Substitutions in a minibinder against a PemK/MazF family toxin

The target was a type II toxin-antitoxin system PemK/MazF family toxin from Pseudomonadota.

Target sequence: MKRGDIVTVAAKGRFTSKPRPAVIVSSDFFEGHSSVAVVLLTGEVRDIPMLRWTVEPSAQNGLKKASQVQIDKITAVAVEDVGEPIGQLSTEDMTEITRYLATYLGVK

Starting minibinder sequence: SDEDEDDDDELSDERFEAAAMVLLALIEDEYEAELRKNGGKGSEEALKAFEEMAESLKKAMVKNDRELFLKVLRKFKEEFS

The predicted pose of the binder on its target:
């Protein structure tokens, strides 16, 4: 798995174990770390400027319908709770969500 | 209303770790960009500053040190601007 992969993640702790699609946004460079950072995807498209980035389905990303990256739904997930990659975001999409994340964190 | 501050702290801990990992990825993006400047020579001072920020951020994640995280974030914002 690597930055930009779309994966399924298991939600732990509150008895919800239904897999949710997420994008890996953490660095591949952090050796030995047991967690990855992800942002959740949703199929419920809403017009929320700066907090939602829409991704259309493609063969590369493996999505079945228009989905949104939820910039404010970042979380850390243990590597053992990450499912197999189902696809990858395009370079263009990753560039945009990286820019949105920087803004969300207050860097820009 | 009964506060769920313990639950918020756990969610904040996971969100804090994720925010720190994203900041680390942003720092690495700038490190790689700096490396490529001037035919691959980048500023030695800038590269060292990014390395130090990355190390501090890793410490902040291990110790759940939010103040150190905010310090790194502020420093990175100053370098980025």

All structures and binding changes were computed by a model rather than measured.

1. Val22Thr + Met61Phe + Phe76Met altered binder helices 1, 2 and 3, respectively. Val22 had contacted target Val25, Leu101 and Leu105, Met61 target Phe30, and Met76's predecessor target Val107. Predicted binding improved over the start, making this design the current lead. Thr22 met target Val25 and Ile74, Met76 kept its partner, and Phe61 added target His33. Aromatic packing may have helped, although no substitution was tested alone.

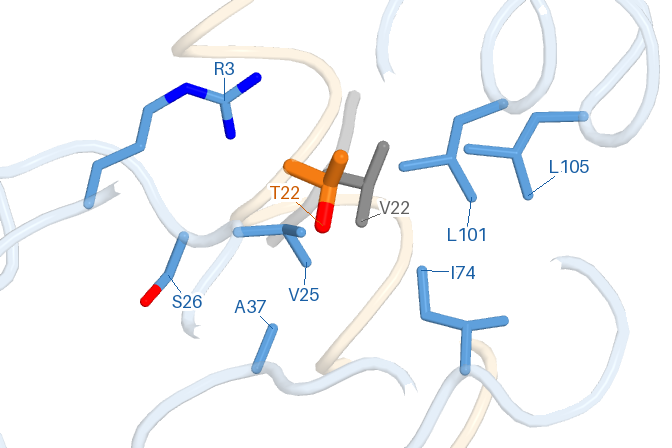
Val22Thr, with the old side chain gray, the new one orange, and target residues including Val25, Ile74 and Leu101 blue. In every panel, a dashed line is a polar contact in that particular model; the description keeps to bonds found in a majority of the models.

2. Leu23Val + Leu24His replaced helix 1 leucines, the first lying against target Leu105 and Val107, the second against target Ser27, Phe29 and Phe30. The pair greatly weakened the modelled interaction. Both positions kept their partners and His24 hydrogen-bonded to target Ser27, but binder Glu28 lost its bond there. This largely nonpolar surface may prefer leucine to smaller or more polar residues.

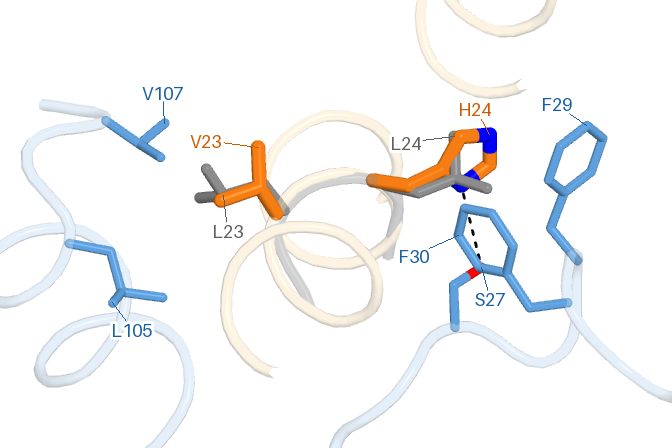
Leu23Val + Leu24His beside target Ser27, Phe29, Phe30, Leu105 and Val107.

3. Leu23Val + Lys77Val changed residues in helices 1 and 3 that both touched target Val107. The variant was expected to bind far less tightly than the current lead. Val23 kept its contacts, but Val77 only grazed target Val107, and binder Leu73, Met76 and Phe80 lost it, suggesting that helix 3 had loosened from the target.

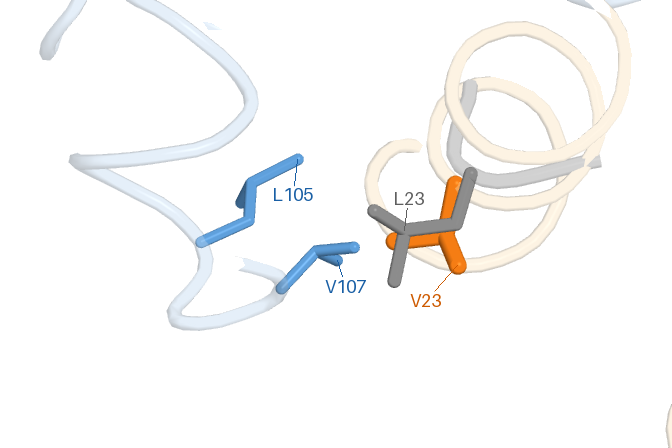
Leu23Val beside target Leu105 and Val107.

4. Arg15Lys + Ala19Glu + Leu73Phe replaced a helix 1 arginine hydrogen-bonded to target Tyr104 and the Asp72 backbone, and residues touching target Leu105 and Val107, respectively. The computed outcome was a large loss. The binder could not be placed reliably, leaving the cause open, though a charge beside target Leu105 was plausibly unfavorable.

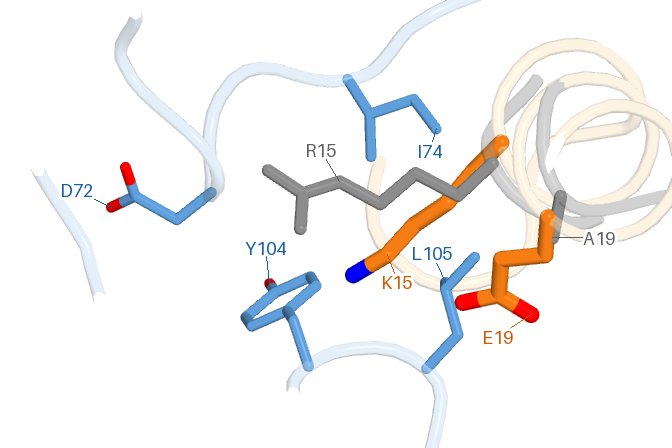
Arg15Lys + Ala19Glu laid onto the earlier design's pose, with target Asp72, Tyr104 and Leu105.

5. Glu10Lys + Leu23Phe + Glu28Ala lay in helix 1, where Glu10 had no steady partner, Leu23 touched target Leu105 and Val107, and Glu28 hydrogen-bonded to target Ser27. Predicted affinity stood far below that of the current lead. No dependable complex emerged; crowding by the ring and loss of the hydrogen bond were both possible causes.

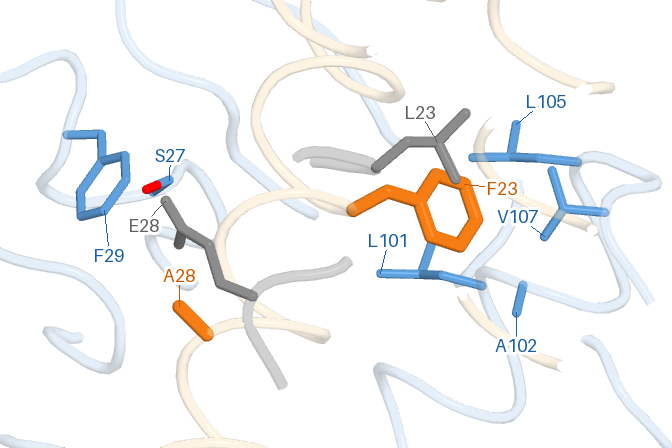
Leu23Phe + Glu28Ala near target Ser27, Leu105 and Val107.

6. Glu14Pro + Glu17Gly + Phe80Tyr altered helices 1 and 3. Glu14 had grazed target Thr75 and Ala76, Glu17 had hydrogen-bonded to target His33 and Ser35, and Phe80 had touched target Val107. Adopting them was predicted to cost much binding. Neither Gly17 nor Tyr80 held a steady contact, and proline and glycine may also have destabilized helix 1.

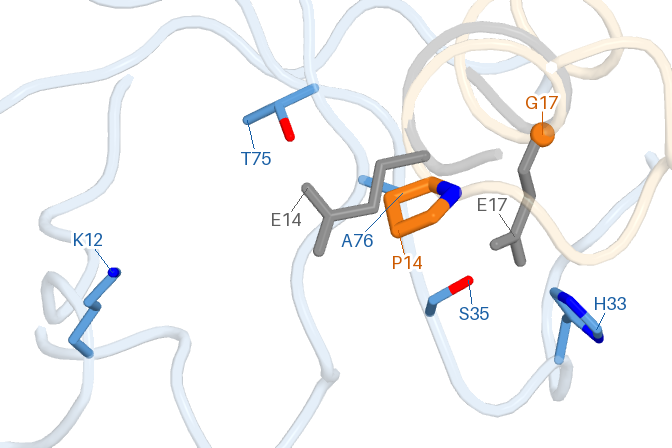
Glu14Pro + Glu17Gly near target His33, Ser35, Thr75 and Ala76.

7. Glu14Leu + Lys77Val replaced the glutamate near target Ala76 and the lysine against target Val107. Modelled binding deteriorated sharply. Leu14 settled against target Ala76, but binder positions 73, 76, 77 and 80 all lost target Val107. The resemblance to design 3 suggested that short, branched valine suited position 77 poorly.

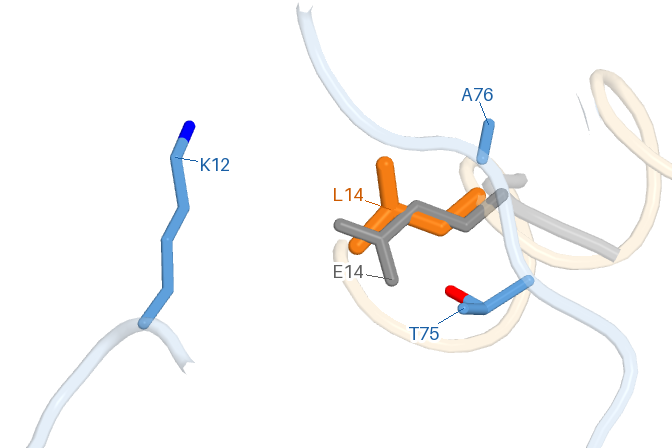
Glu14Leu beside target Lys12, Thr75 and Ala76.

8. Leu26Val + Phe80Leu shrank a helix 1 residue touching target Thr98 and Ala102 and a helix 3 residue touching target Val107. The pair strengthened the predicted interaction, and this design became the current lead. Val26 retained target Ala102, Leu80 added target Lys108, and binder Asp29 formed a salt bridge with target Arg3. Smaller nonpolar residues may have let the helices seat better.

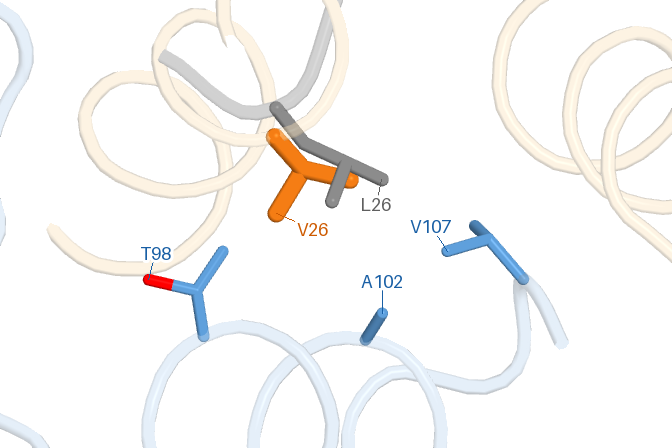
Leu26Val near target Thr98, Ala102 and Val107.

9. Thr22Phe + Ala25Gly changed helix 1, where Thr22 faced target Val25, Ile74, Leu101 and Leu105, and Ala25 met target Arg3 and Ser27. The variant was expected to bind more tightly and became the current lead. Phe22 added target Thr98, Gly25 made little contact, and binder Arg15 and Lys77 gained hydrogen bonds. The ring probably filled the hydrophobic pocket better, perhaps with glycine making room.

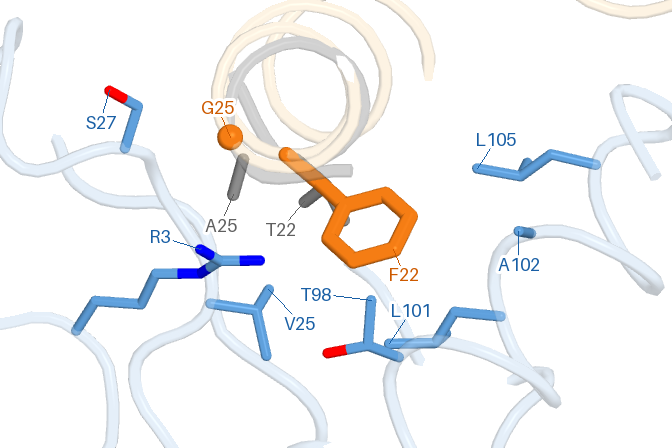
Thr22Phe + Ala25Gly among target Arg3, Val25, Ser27, Thr98, Leu101 and Leu105.

10. Leu23Lys + Val26Ala replaced the leucine against target Leu105 and Val107 and a valine that now only brushed target Arg3 and Thr98. The computed result was a large loss of binding. No reliable placement was found, but lysine's charge probably suited the nonpolar patch poorly.

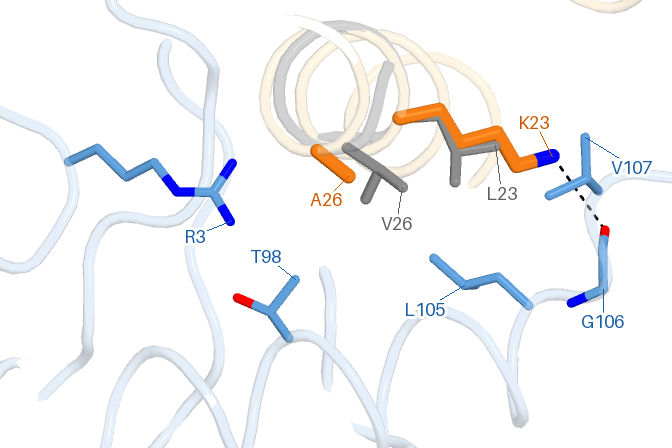
Leu23Lys + Val26Ala near target Arg3, Thr98, Leu105 and Val107.

11. Ala19Leu + Lys77Arg enlarged an alanine touching target Leu105 and a lysine that met target Val107 and hydrogen-bonded to the Lys108 backbone. Predicted affinity stood about level with the current lead, which was retained. Leu19 added target Ile74, while Arg77 kept target Val107 and bonded to the Gly106 backbone, apparently filling lysine's role.

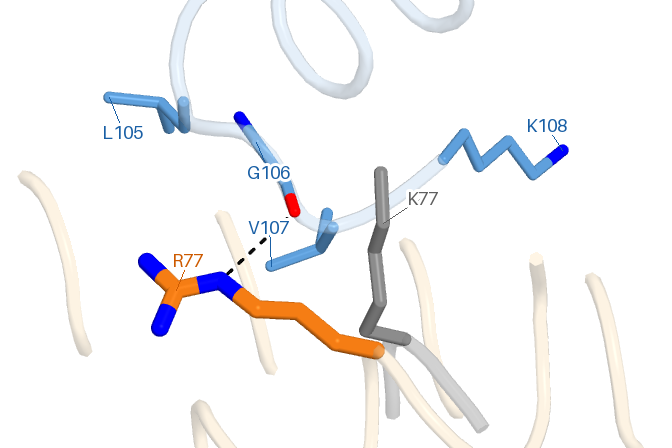
Lys77Arg beside target Gly106, Val107 and Lys108.

12. Glu17Asp + Ala18Gly + Phe61Tyr altered helices 1 and 2. Glu17 had hydrogen-bonded to target Ser35, Ala18 had nestled against target strand residues Ala37, Ile74, Thr75 and Ala76, and Phe61 had touched target Phe30 and His33. Taking these on brought a large predicted loss. Tyr61 hydrogen-bonded to target His33, but Asp17 and Gly18 scarcely reached the strands, probably being too short.

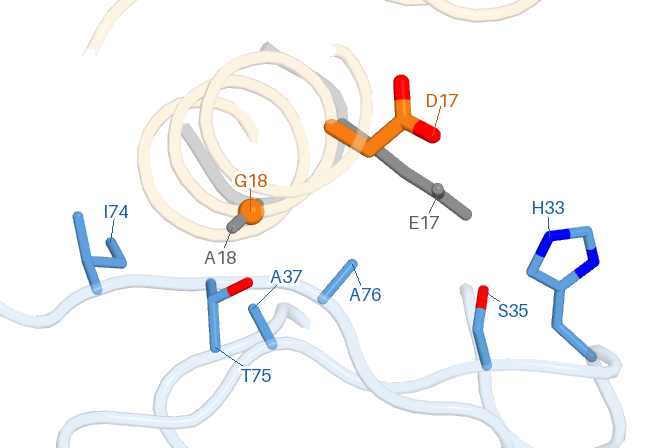
Glu17Asp + Ala18Gly near target Ser35, Ala37, Ile74 and Ala76.

13. Phe22Thr + Lys77Arg replaced the ring in the target's hydrophobic pocket and the lysine bonded to target Lys108. Computed binding deteriorated greatly. Thr22 did not reach target Thr98, and Arg77 only skimmed target Gly106. Because design 11 had tolerated arginine, removal of the ring was the likelier cause.

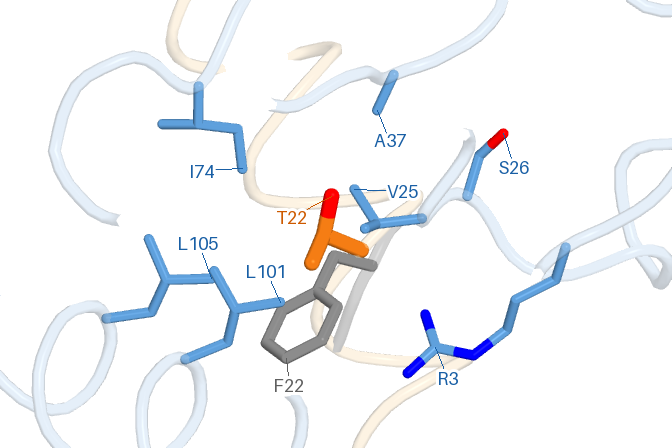
Phe22Thr among target Val25, Ile74, Leu101 and Leu105.

14. Ala18Gly + Glu30Lys removed the methyl group against the target strands and reversed a helix 1 charge paired with target Lys108. Together they weakened the modelled interaction. Both new residues made only marginal contact, and binder Leu73 and Lys77 lost target Val107. Poorer packing and the broken salt bridge could each have contributed.

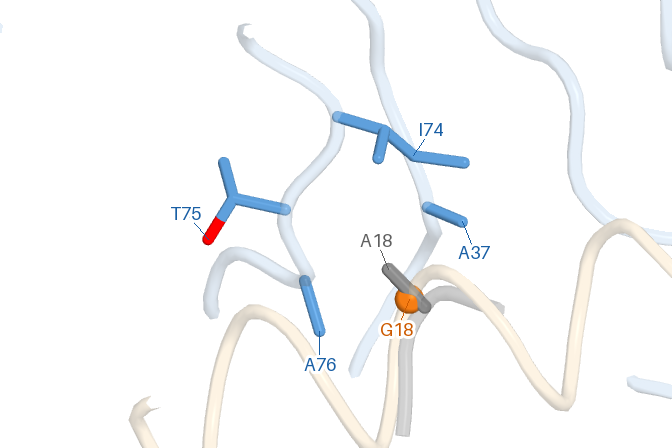
Ala18Gly beside target Ala37, Ile74, Thr75 and Ala76.

15. Arg15Glu + Ser81Gly changed the arginine bonded to target Asp72 and Tyr104 and the terminal serine grazing target Lys108. The variant was expected to bind about as well as the current lead and was not adopted. Glu15 lost both hydrogen bonds and Gly81 remained peripheral. Those bonds therefore seemed dispensable, pointing to the other substitutions as the trouble in design 4.

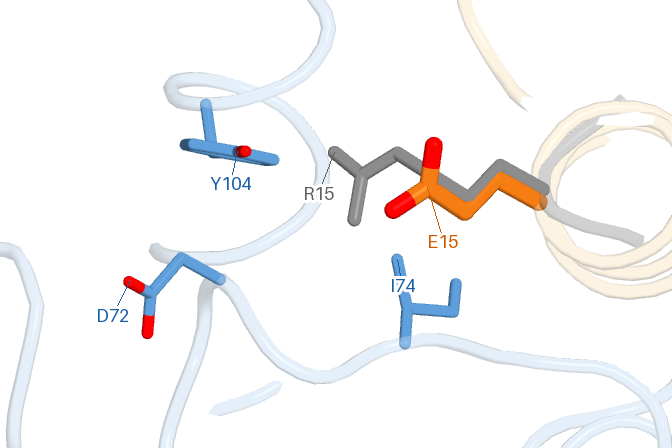
Arg15Glu near target Asp72, Ile74 and Tyr104.

16. Gly42Glu + Val62Phe + Lys77Arg changed two helix 2 residues without steady partners and the lysine against target Val107 and Lys108. The predicted outcome was essentially no change, and the current lead stayed. Glu42 remained unengaged, Phe62 reached target Phe29 and Phe30, and Arg77 bonded to the target Gly106 backbone. The contacts did not explain why the added packing brought no gain.

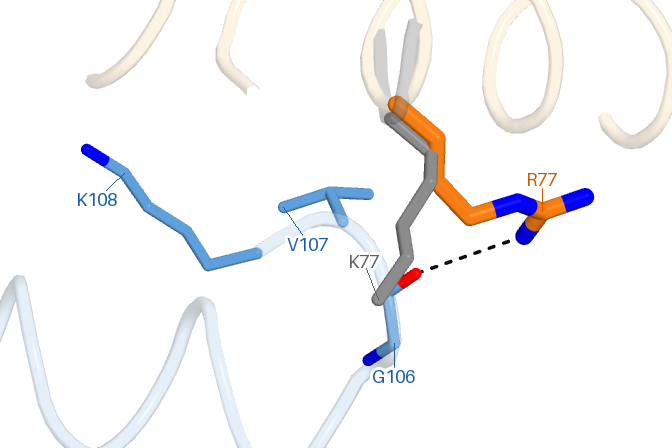
Lys77Arg with target Gly106, Val107 and Lys108.

17. Met21Tyr + Lys77Gln replaced that same lysine and a helix 1 methionine that lay among target Ser26, Phe30, Val36 and Ala37, with a backbone hydrogen bond to Ser27. Computed affinity stood far below that of the current lead. Tyr21 lost that bond, and Gln77 merely brushed target Gly106. A rigid ring may have fitted less well than flexible methionine, though either substitution could have been responsible.

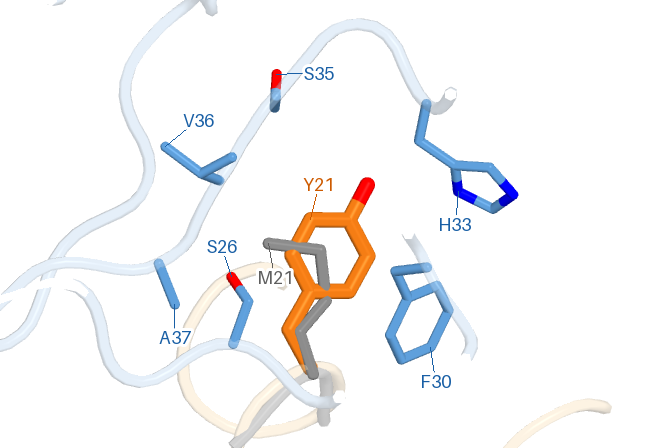
Met21Tyr among target Ser26, Phe30, Ser35, Val36 and Ala37.

Design 9 was the best overall, with predicted binding far better than the start. It carried Val22Phe + Ala25Gly + Leu26Val + Met61Phe + Phe76Met + Phe80Leu.

Final sequence: SDEDEDDDDELSDERFEAAAMFLLGVIEDEYEAELRKNGGKGSEEALKAFEEMAESLKKAFVKNDRELFLKVLRKMKEELS

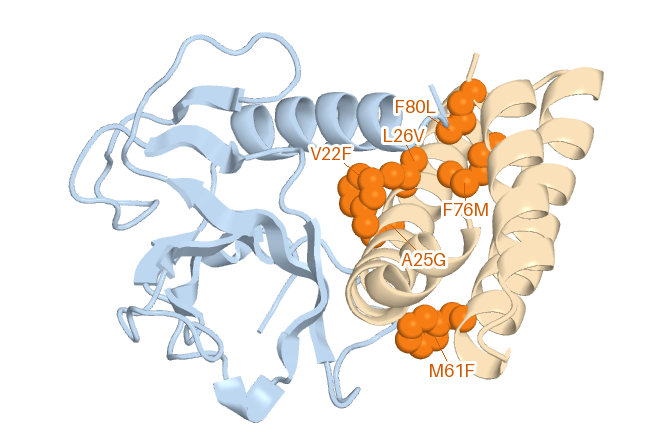
The final complex, with the target pale blue, the binder pale orange, and side chains that differ from the start as orange spheres.

Since substitutions always came in groups, the preferences at single positions were inferred. The predictions favored a nonpolar face on binder helix 1: small Ala18 against the target strands, flexible Met21, aromatic Phe22 in the hydrophobic pocket, and leucines at 23 and 24. Around it, acidic Glu17, Glu28, Asp29 and Glu30 paired with target Ser35, Ser27, Arg3 and Lys108, respectively. Binder Phe61 covered target Phe30 and His33, while nonpolar residues at 73, 76 and 80 and a long basic residue at 77 held the target's C-terminal loop.

The predictions disfavored designs with charge at binder positions 19 or 23, shorter residues at 17 or 18, tyrosine at 21, any tested replacement of Leu23, or valine or glutamine at 77.